The target is a response regulator receiver domain protein from Holdemania.

Target sequence: MKIAVIDDSAEDRKLLAEKIQNFCLRESLIYEIRSFSSGNEFLQASRADWDIIFLDIFMNEIDGMTLARTLRGNNVHSLIVFTTSSRDYAIESYDVRAFHYLVKPIPQDKLDEVLRLSEKSIRSRNHYIEVKEGRIMARVLVRDIMYTDYYNHYIQIHTSNRMIKTYMSFAEFSPLLLKYKQFISPYRNCMINMDYVQQMDDHDFLMKDQVQIPINRARKGEIRQAYADYSFKRLNEG

Starting binder, the first template: PTEKEFKLMMELFDEYEKLKEEAKAKGEEMSFSEIMALVREYAKKKGIPKSVVERFIRAVSLVLKVLKKRAQ

Modelled complex:
Amino acid sequence: MKIAVIDDSAEDRKLLAEKIQNFCLRESLIYEIRSFSSGNEFLQASRADWDIIFLDIFMNEIDGMTLARTLRGNNVHSLIVFTTSSRDYAIESYDVRAFHYLVKPIPQDKLDEVLRLSEKSIRSRNHYIEVKEGRIMARVLVRDIMYTDYYNHYIQIHTSNRMIKTYMSFAEFSPLLLKYKQFISPYRNCMINMDYVQQMDDHDFLMKDQVQIPINRARKGEIRQAYADYSFKRLNEG
Amino acid sequence: PTEKEFKLMMELFDEYEKLKEEAKAKGEEMSFSEIMALVREYAKKKGIPKSVVERFIRAVSLVLKVLKKRAQ
Repeated sequence: MKIAVIDDSAEDRKLLAEKIQNFCLRESLIYEIRSFSSGNEFLQASRADWDIIFLDIFMNEIDGMTLARTLRGNNVHSLIVFTTSSRDYAIESYDVRAFHYLVKPIPQDKLDEVLRLSEKSIRSRNHYIEVKEGRIMARVLVRDIMYTDYYNHYIQIHTSNRMIKTYMSFAEFSPLLLKYKQFISPYRNCMINMDYVQQMDDHDFLMKDQVQIPINRARKGEIRQAYADYSFKRLNEG
Repeated sequence: PTEKEFKLMMELFDEYEKLKEEAKAKGEEMSFSEIMALVREYAKKKGIPKSVVERFIRAVSLVLKVLKKRAQ
């Protein structure tokens, strides 16, 4: 889950981010939380693909309601959760199709409820896989997977902020991802998400996290062509 | 913004959205400047302070500028 917290109060911003992090850790979720002190700071960030935006209503320059309404009117489909010290704007939040409205101080149990509903909504909009991580079932969004490898009887699923280990053979695991067009296996017991390739050279993929993944020499032509075809299609779609 | 100013900005946003929907329904492409000229006329008619109108227009403009850049 990619989560933005926009609030001009440093105390409120920090407290909310901590409560969100507590939930994500308890639920074993893959998450990224970024905090912003203003609407301008949020807009200047290079990222536009937020899943959830926690948004204070009363801010200077760009108030939270103007930000939300303008985003919504321009096909931004992020879940919007307003945070405020006032109950007076709950009706206006329904008009902007806000996902939720939270009155400060925000109790952990109320935030947990909103985050569970948010996570369910994100899953219904995105493909995911389910794998056993220790004693629990971890749900991993396909879009968050950069690459997978295999070490000491475990599949290692590499994401932006953590690695997930599952006790599976590559033969058992690989069908879960190879059905999706962005995945290829360039090397024995390894898969990459081509959306996370920064550069392909003659011998390696350079991933966006700077990890190099070797290309099997015997299959070099096949793998390079698959990446070229995928990249061409992506360029023409977007 | 004060609570009164905020409510006025939301009224201006309602008018802005109405004007966008009316233009779309007619198949007309109105520029941001053209729509905001109509918003200014509405605000003048309603006695909304010019400072509130310009604060609203600046806020919407800043968000749209970023969204247009990201769509490129």

All structures and outcomes here come from prediction rather than measurement.

## Variant 1

F13L/L67W is less likely to bind than the template, by the model. In the template, F13 on binder helix 1 lies against target T66, R69 and T70, while L67 on helix 3 meets target L71 and N74. The variant cannot be placed reliably, and neither replacement can be blamed alone. Both are dropped.

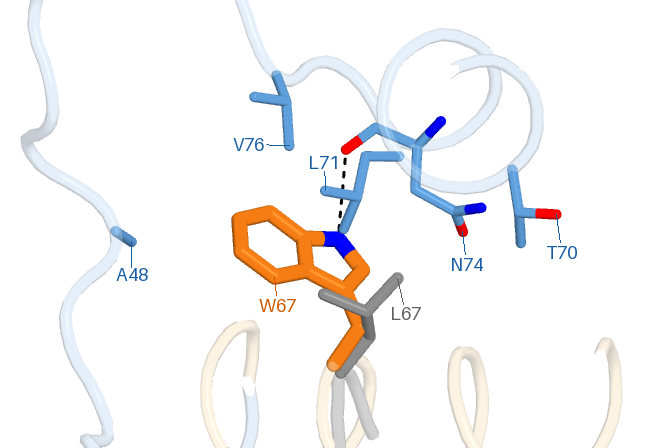
L67W is shown with the old side chain gray, the new one orange, and target residues including L71 and N74 blue. Each close-up shows one of several predicted models, with close polar atoms joined by dashes; only those that persist from model to model count as bonds in the text.

## Variant 2

The model rates V63E/L64F far less likely to bind, so the template stays. Binder V63 normally sits among target L43, I62, L67 and T70, with binder L64 beside target T70. No dependable complex emerges. Burying a charge in this largely nonpolar patch is a plausible cause, though the bulkier phenylalanine may contribute.

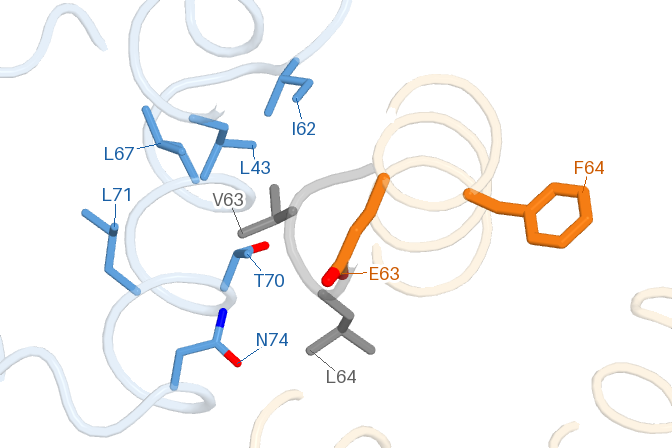
V63E/L64F is shown with target L43, I62, L67, T70, L71 and N74.

## Variant 3

With F13Q/L62E, predicted binding becomes less likely, and the pair is discarded. Polar groups replace the binder's ring over target T66, R69 and T70 and its helix 3 leucine against target I62. Lost hydrophobic contact could explain the result, but the variant's placement is uncertain.

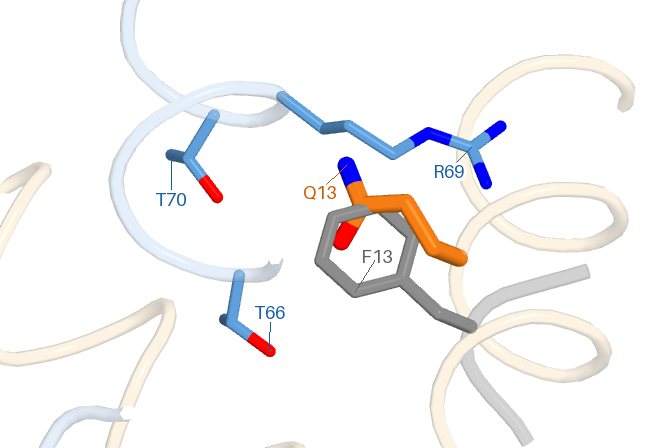
F13Q is shown with target T66, R69 and T70.

## Variant 4

D14Y/R55N is far less likely to bind, by the model, and is set aside. Binder D14 on helix 1 forms a salt bridge with target R69, whereas R55 on helix 3 only grazes target M59, N60 and E61. Losing the bridge seems the likelier cost, although there is no trustworthy structure of the variant to consult.

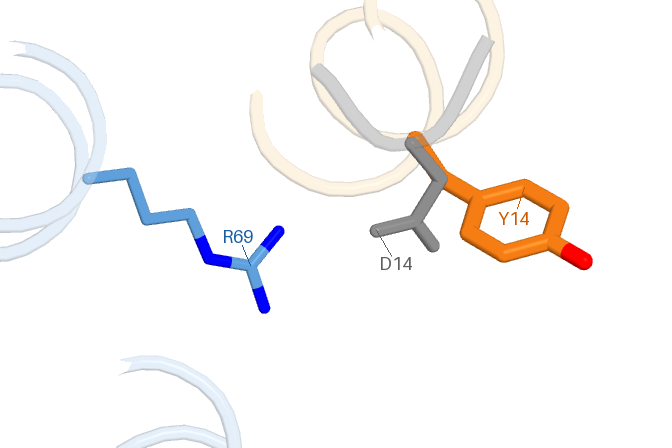
D14Y is shown with target R69.

## Variant 5

V63I is more likely to bind, by the model, and becomes the template. Isoleucine keeps valine's contacts with target L43, I62, L67 and T70 and also reaches T66. Both side chains are nonpolar and beta-branched, so the extra carbon probably fills the site better without changing its chemistry.

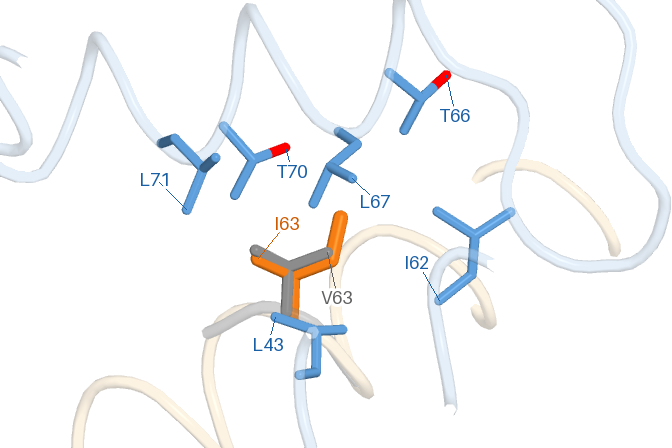
V63I is shown among target L43, I62, T66, L67, T70 and L71.

## Variant 6

P1I makes binding more likely in the model and is carried forward. At the binder's N-terminus, proline only brushes target F58 and M59. Isoleucine rests against both and makes a backbone hydrogen bond to target N60, which may secure this end of the chain. Meanwhile, binder L62 shifts from target I62 to L43.

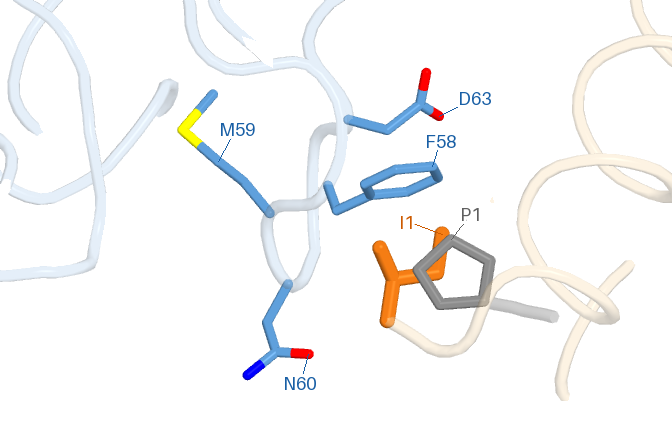
P1I is shown with target F58, M59, N60 and D63.

## Variant 7

The model finds F6K far less likely to bind, and the template is retained. F6 on binder helix 1 nestles among target I57, F58, D63, M65 and Y89. The lysine variant has no reliable placement. Despite the nearby aspartate, this mostly hydrophobic site appears unsuited to a positive charge.

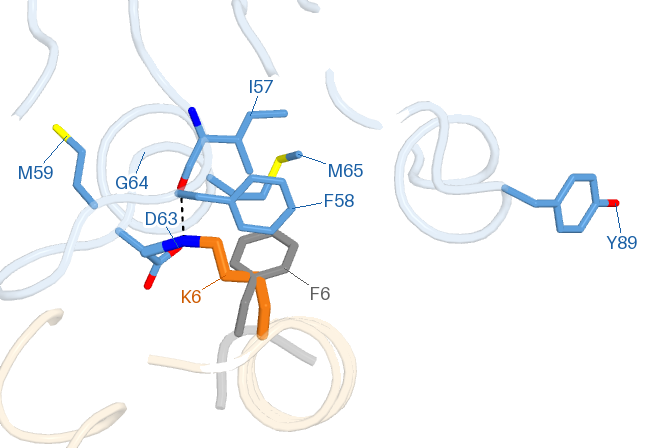
F6K is shown with target residues including I57, F58, D63, M65 and Y89.

## Variant 8

I63T leaves the binder far less likely to bind, by the model, and is not kept. The template's isoleucine touches target L43, T66, L67 and T70, but with threonine the arrangement is uncertain. Threonine resembles the earlier valine in size and branching, suggesting that its polar hydroxyl adds to the cost of shortening the side chain.

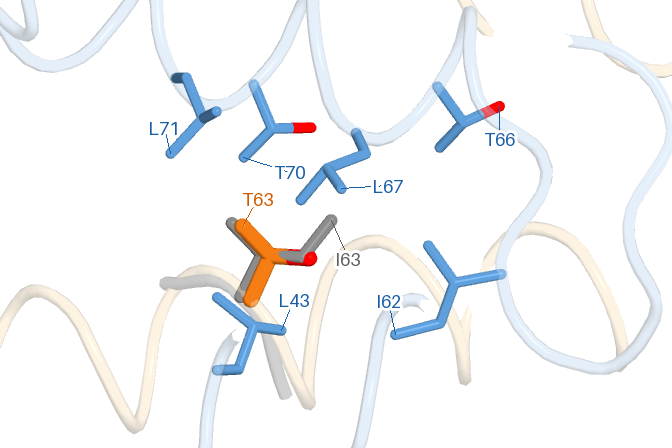
I63T is shown among target L43, I62, T66, L67, T70 and L71.

## Variant 9

By the model, M9R/F13M is more likely to bind, and it becomes the template. On binder helix 1, M9 scarcely reaches target D63 and T66, whereas R9 forms a salt bridge with D63 and a hydrogen bond to the E61 backbone. Binder M13 keeps target T66 and R69 but loses T70. Among other shifts, binder R58 pairs with target E61. The new polar contacts may explain the gain, though neither replacement is tested alone.

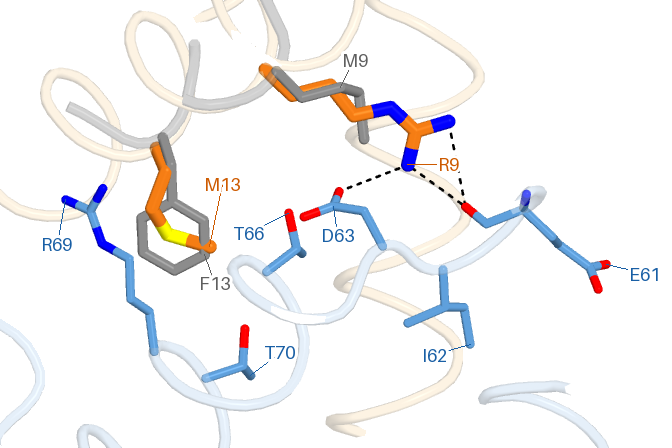
M9R/F13M is shown with target E61, I62, D63, T66, R69 and T70.

## Variant 10

F6L/R70L raises the modelled likelihood of binding, and both replacements enter the template. Binder L6 retains target F58, D63 and M65, exchanging I57 and Y89 for Y94. On helix 3, binder L70 gives up arginine's hydrogen bonds to the backbone of target L43 and R47 and lies along S46, R47 and A48. Binder M10 also gains target T66. Better nonpolar fit may outweigh the polar contacts lost here and elsewhere, but the credit belongs to the pair.

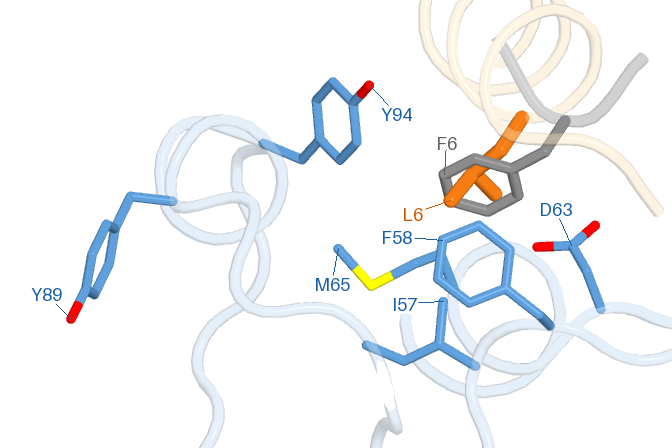
F6L is shown with target I57, F58, D63, M65, Y89 and Y94.

## Variant 11

F56K is less likely to bind, according to the model, and is dropped. This helix 3 position still touches target T66, and lysine even adds a hydrogen bond to it. Helix 1 gains contacts with target Y89 and E92, but binder L6 loses target M65, and binder M10 and M13 lose target T66. The disturbed packing seems to cost more than the new contacts repay.

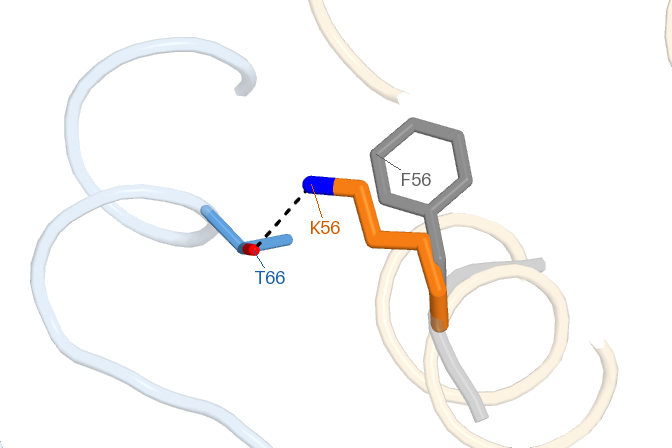
F56K is shown with target T66.

## Variant 12

K20I/E21A is about as likely to bind as the template, by the model, and is not adopted. On binder helix 1, K20 only skims target G73, and E21 has no lasting partner. Neither new side chain engages the target steadily, which probably explains the lack of effect, although binder M10 picks up target R69.

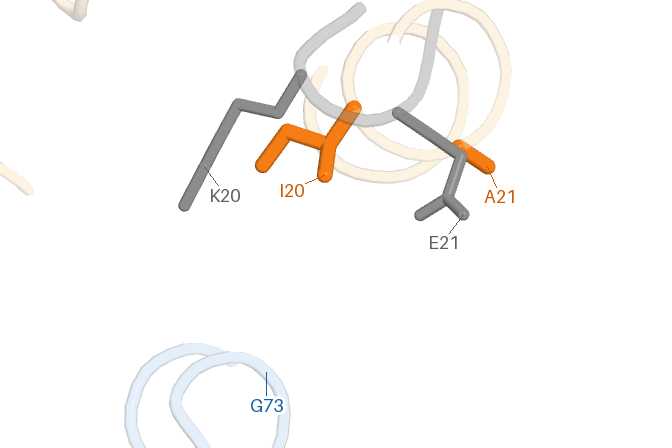
K20I/E21A is shown with target G73.

## Variant 13

L62T/L64M leaves the predicted likelihood of binding essentially unchanged, so the template stands. Binder T62 meets target I62 as leucine does, while binder M64 keeps target T70 and adds N74. These positions appear more tolerant than binder position 63 between them.

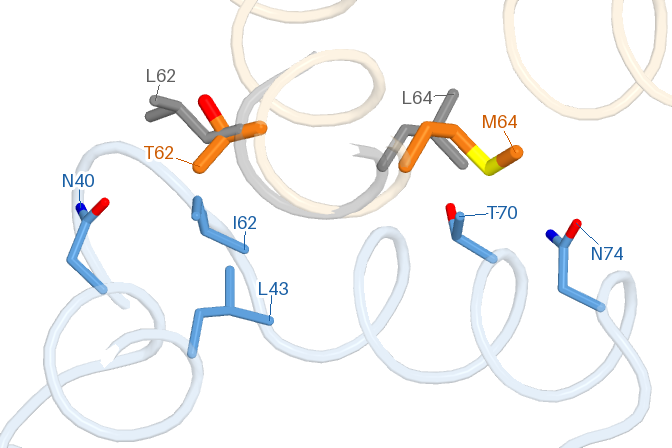
L62T/L64M is shown with target N40, L43, I62, T70 and N74.

## Variant 14

The model makes L6A/I63V far less likely to bind, and neither replacement is kept. Binder A6 retains only target F58, losing D63, M65 and Y94, while binder V63 loses target I62 and T66. Shrinking both side chains probably underfills both hydrophobic sites. New salt bridges from binder K7 and R58 to target E92 and E61, respectively, do not compensate.

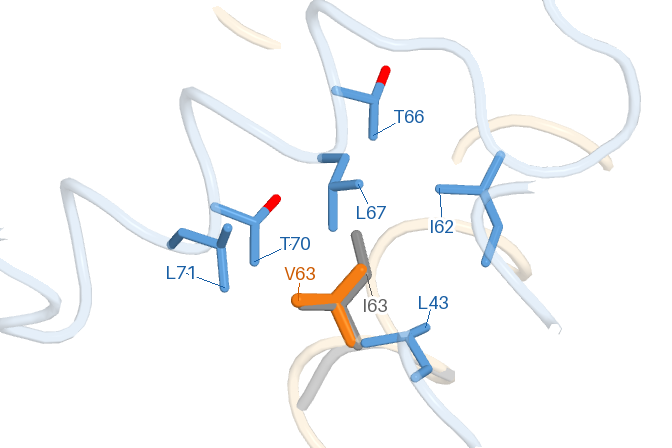
I63V is shown among target L43, I62, T66, L67, T70 and L71.

## Variant 15

With R9Y/M10K, binding is far less likely by the model, and the template is unchanged. Tyrosine cannot reproduce binder R9's salt bridge with target D63, and lysine puts a charge where binder M10 meets target M65, T66 and Y94. Either could be harmful, but no convincing complex is predicted to tell them apart.

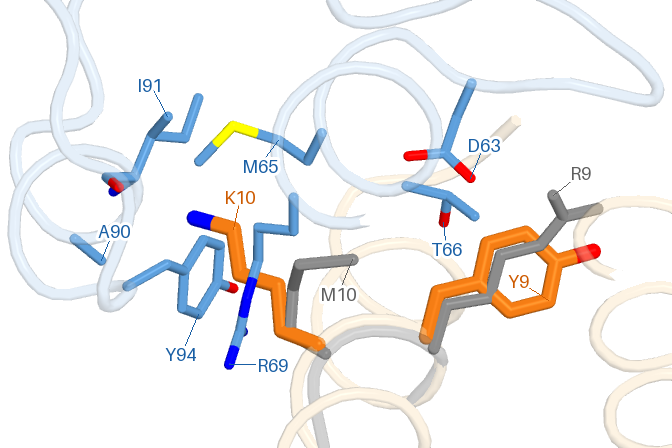
R9Y/M10K is laid onto the template's pose, with target residues including D63, M65, T66 and Y94.

## Variant 16

K7F/R9F is less likely to bind, by the model, and is discarded. On binder helix 1, K7 hardly reaches target Y94, whereas F7 lies against A90 and Y94. Binder F9, however, only grazes target D63 and T66, forfeiting arginine's salt bridge and hydrogen bond, and binder A59 loses target I62. These losses plausibly outweigh the added aromatic contact.

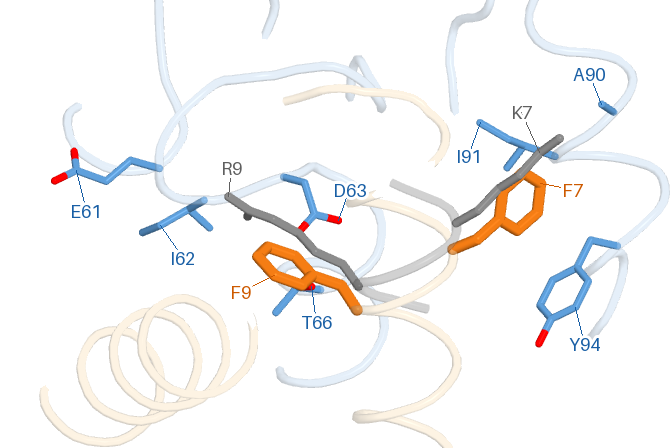
K7F/R9F is shown with target residues including E61, D63, T66, A90 and Y94.

## The resulting design

The best design is variant 10, which carries P1I/F6L/M9R/F13M/V63I/R70L. By the model, it is far more likely to bind than the starting binder, and its interface is predicted with confidence.

Final sequence: ITEKELKLRMELMDEYEKLKEEAKAKGEEMSFSEIMALVREYAKKKGIPKSVVERFIRAVSLILKVLKKLAQ

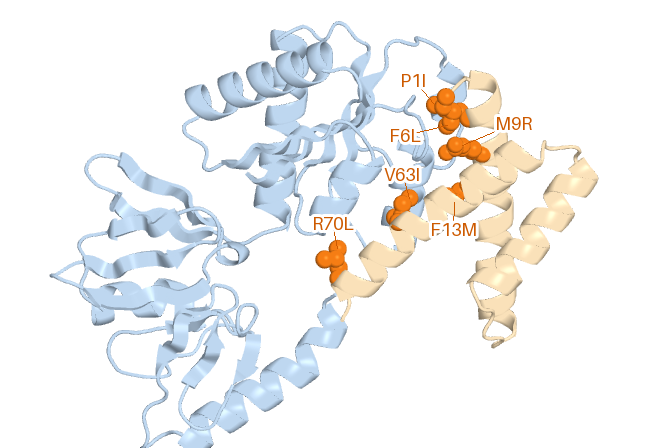
The final complex is shown with the target pale blue, the binder pale orange, and side chains that differ from the start as orange spheres.

The predictions favor two well-filled hydrophobic sites. Binder position 63 does best with isoleucine against target L43, I62 and L67, and binder position 6 suits leucine or phenylalanine against target F58 and M65. Isoleucine at binder position 1 extends the contact to target M59. Binder M10, M13, F56, L67 and L70 supply further nonpolar surface, though only F56 is tested alone.

Around this core, the favored designs pair opposite charges: binder R9 with target D63, and binder D14 and E17 with target R69. The predictions argue against small, polar or charged side chains at binder positions 6 and 63, against lysine at 56 and, with less certainty, against lysine at 10 or trading the salt bridges at 9 and 14 for aromatic rings.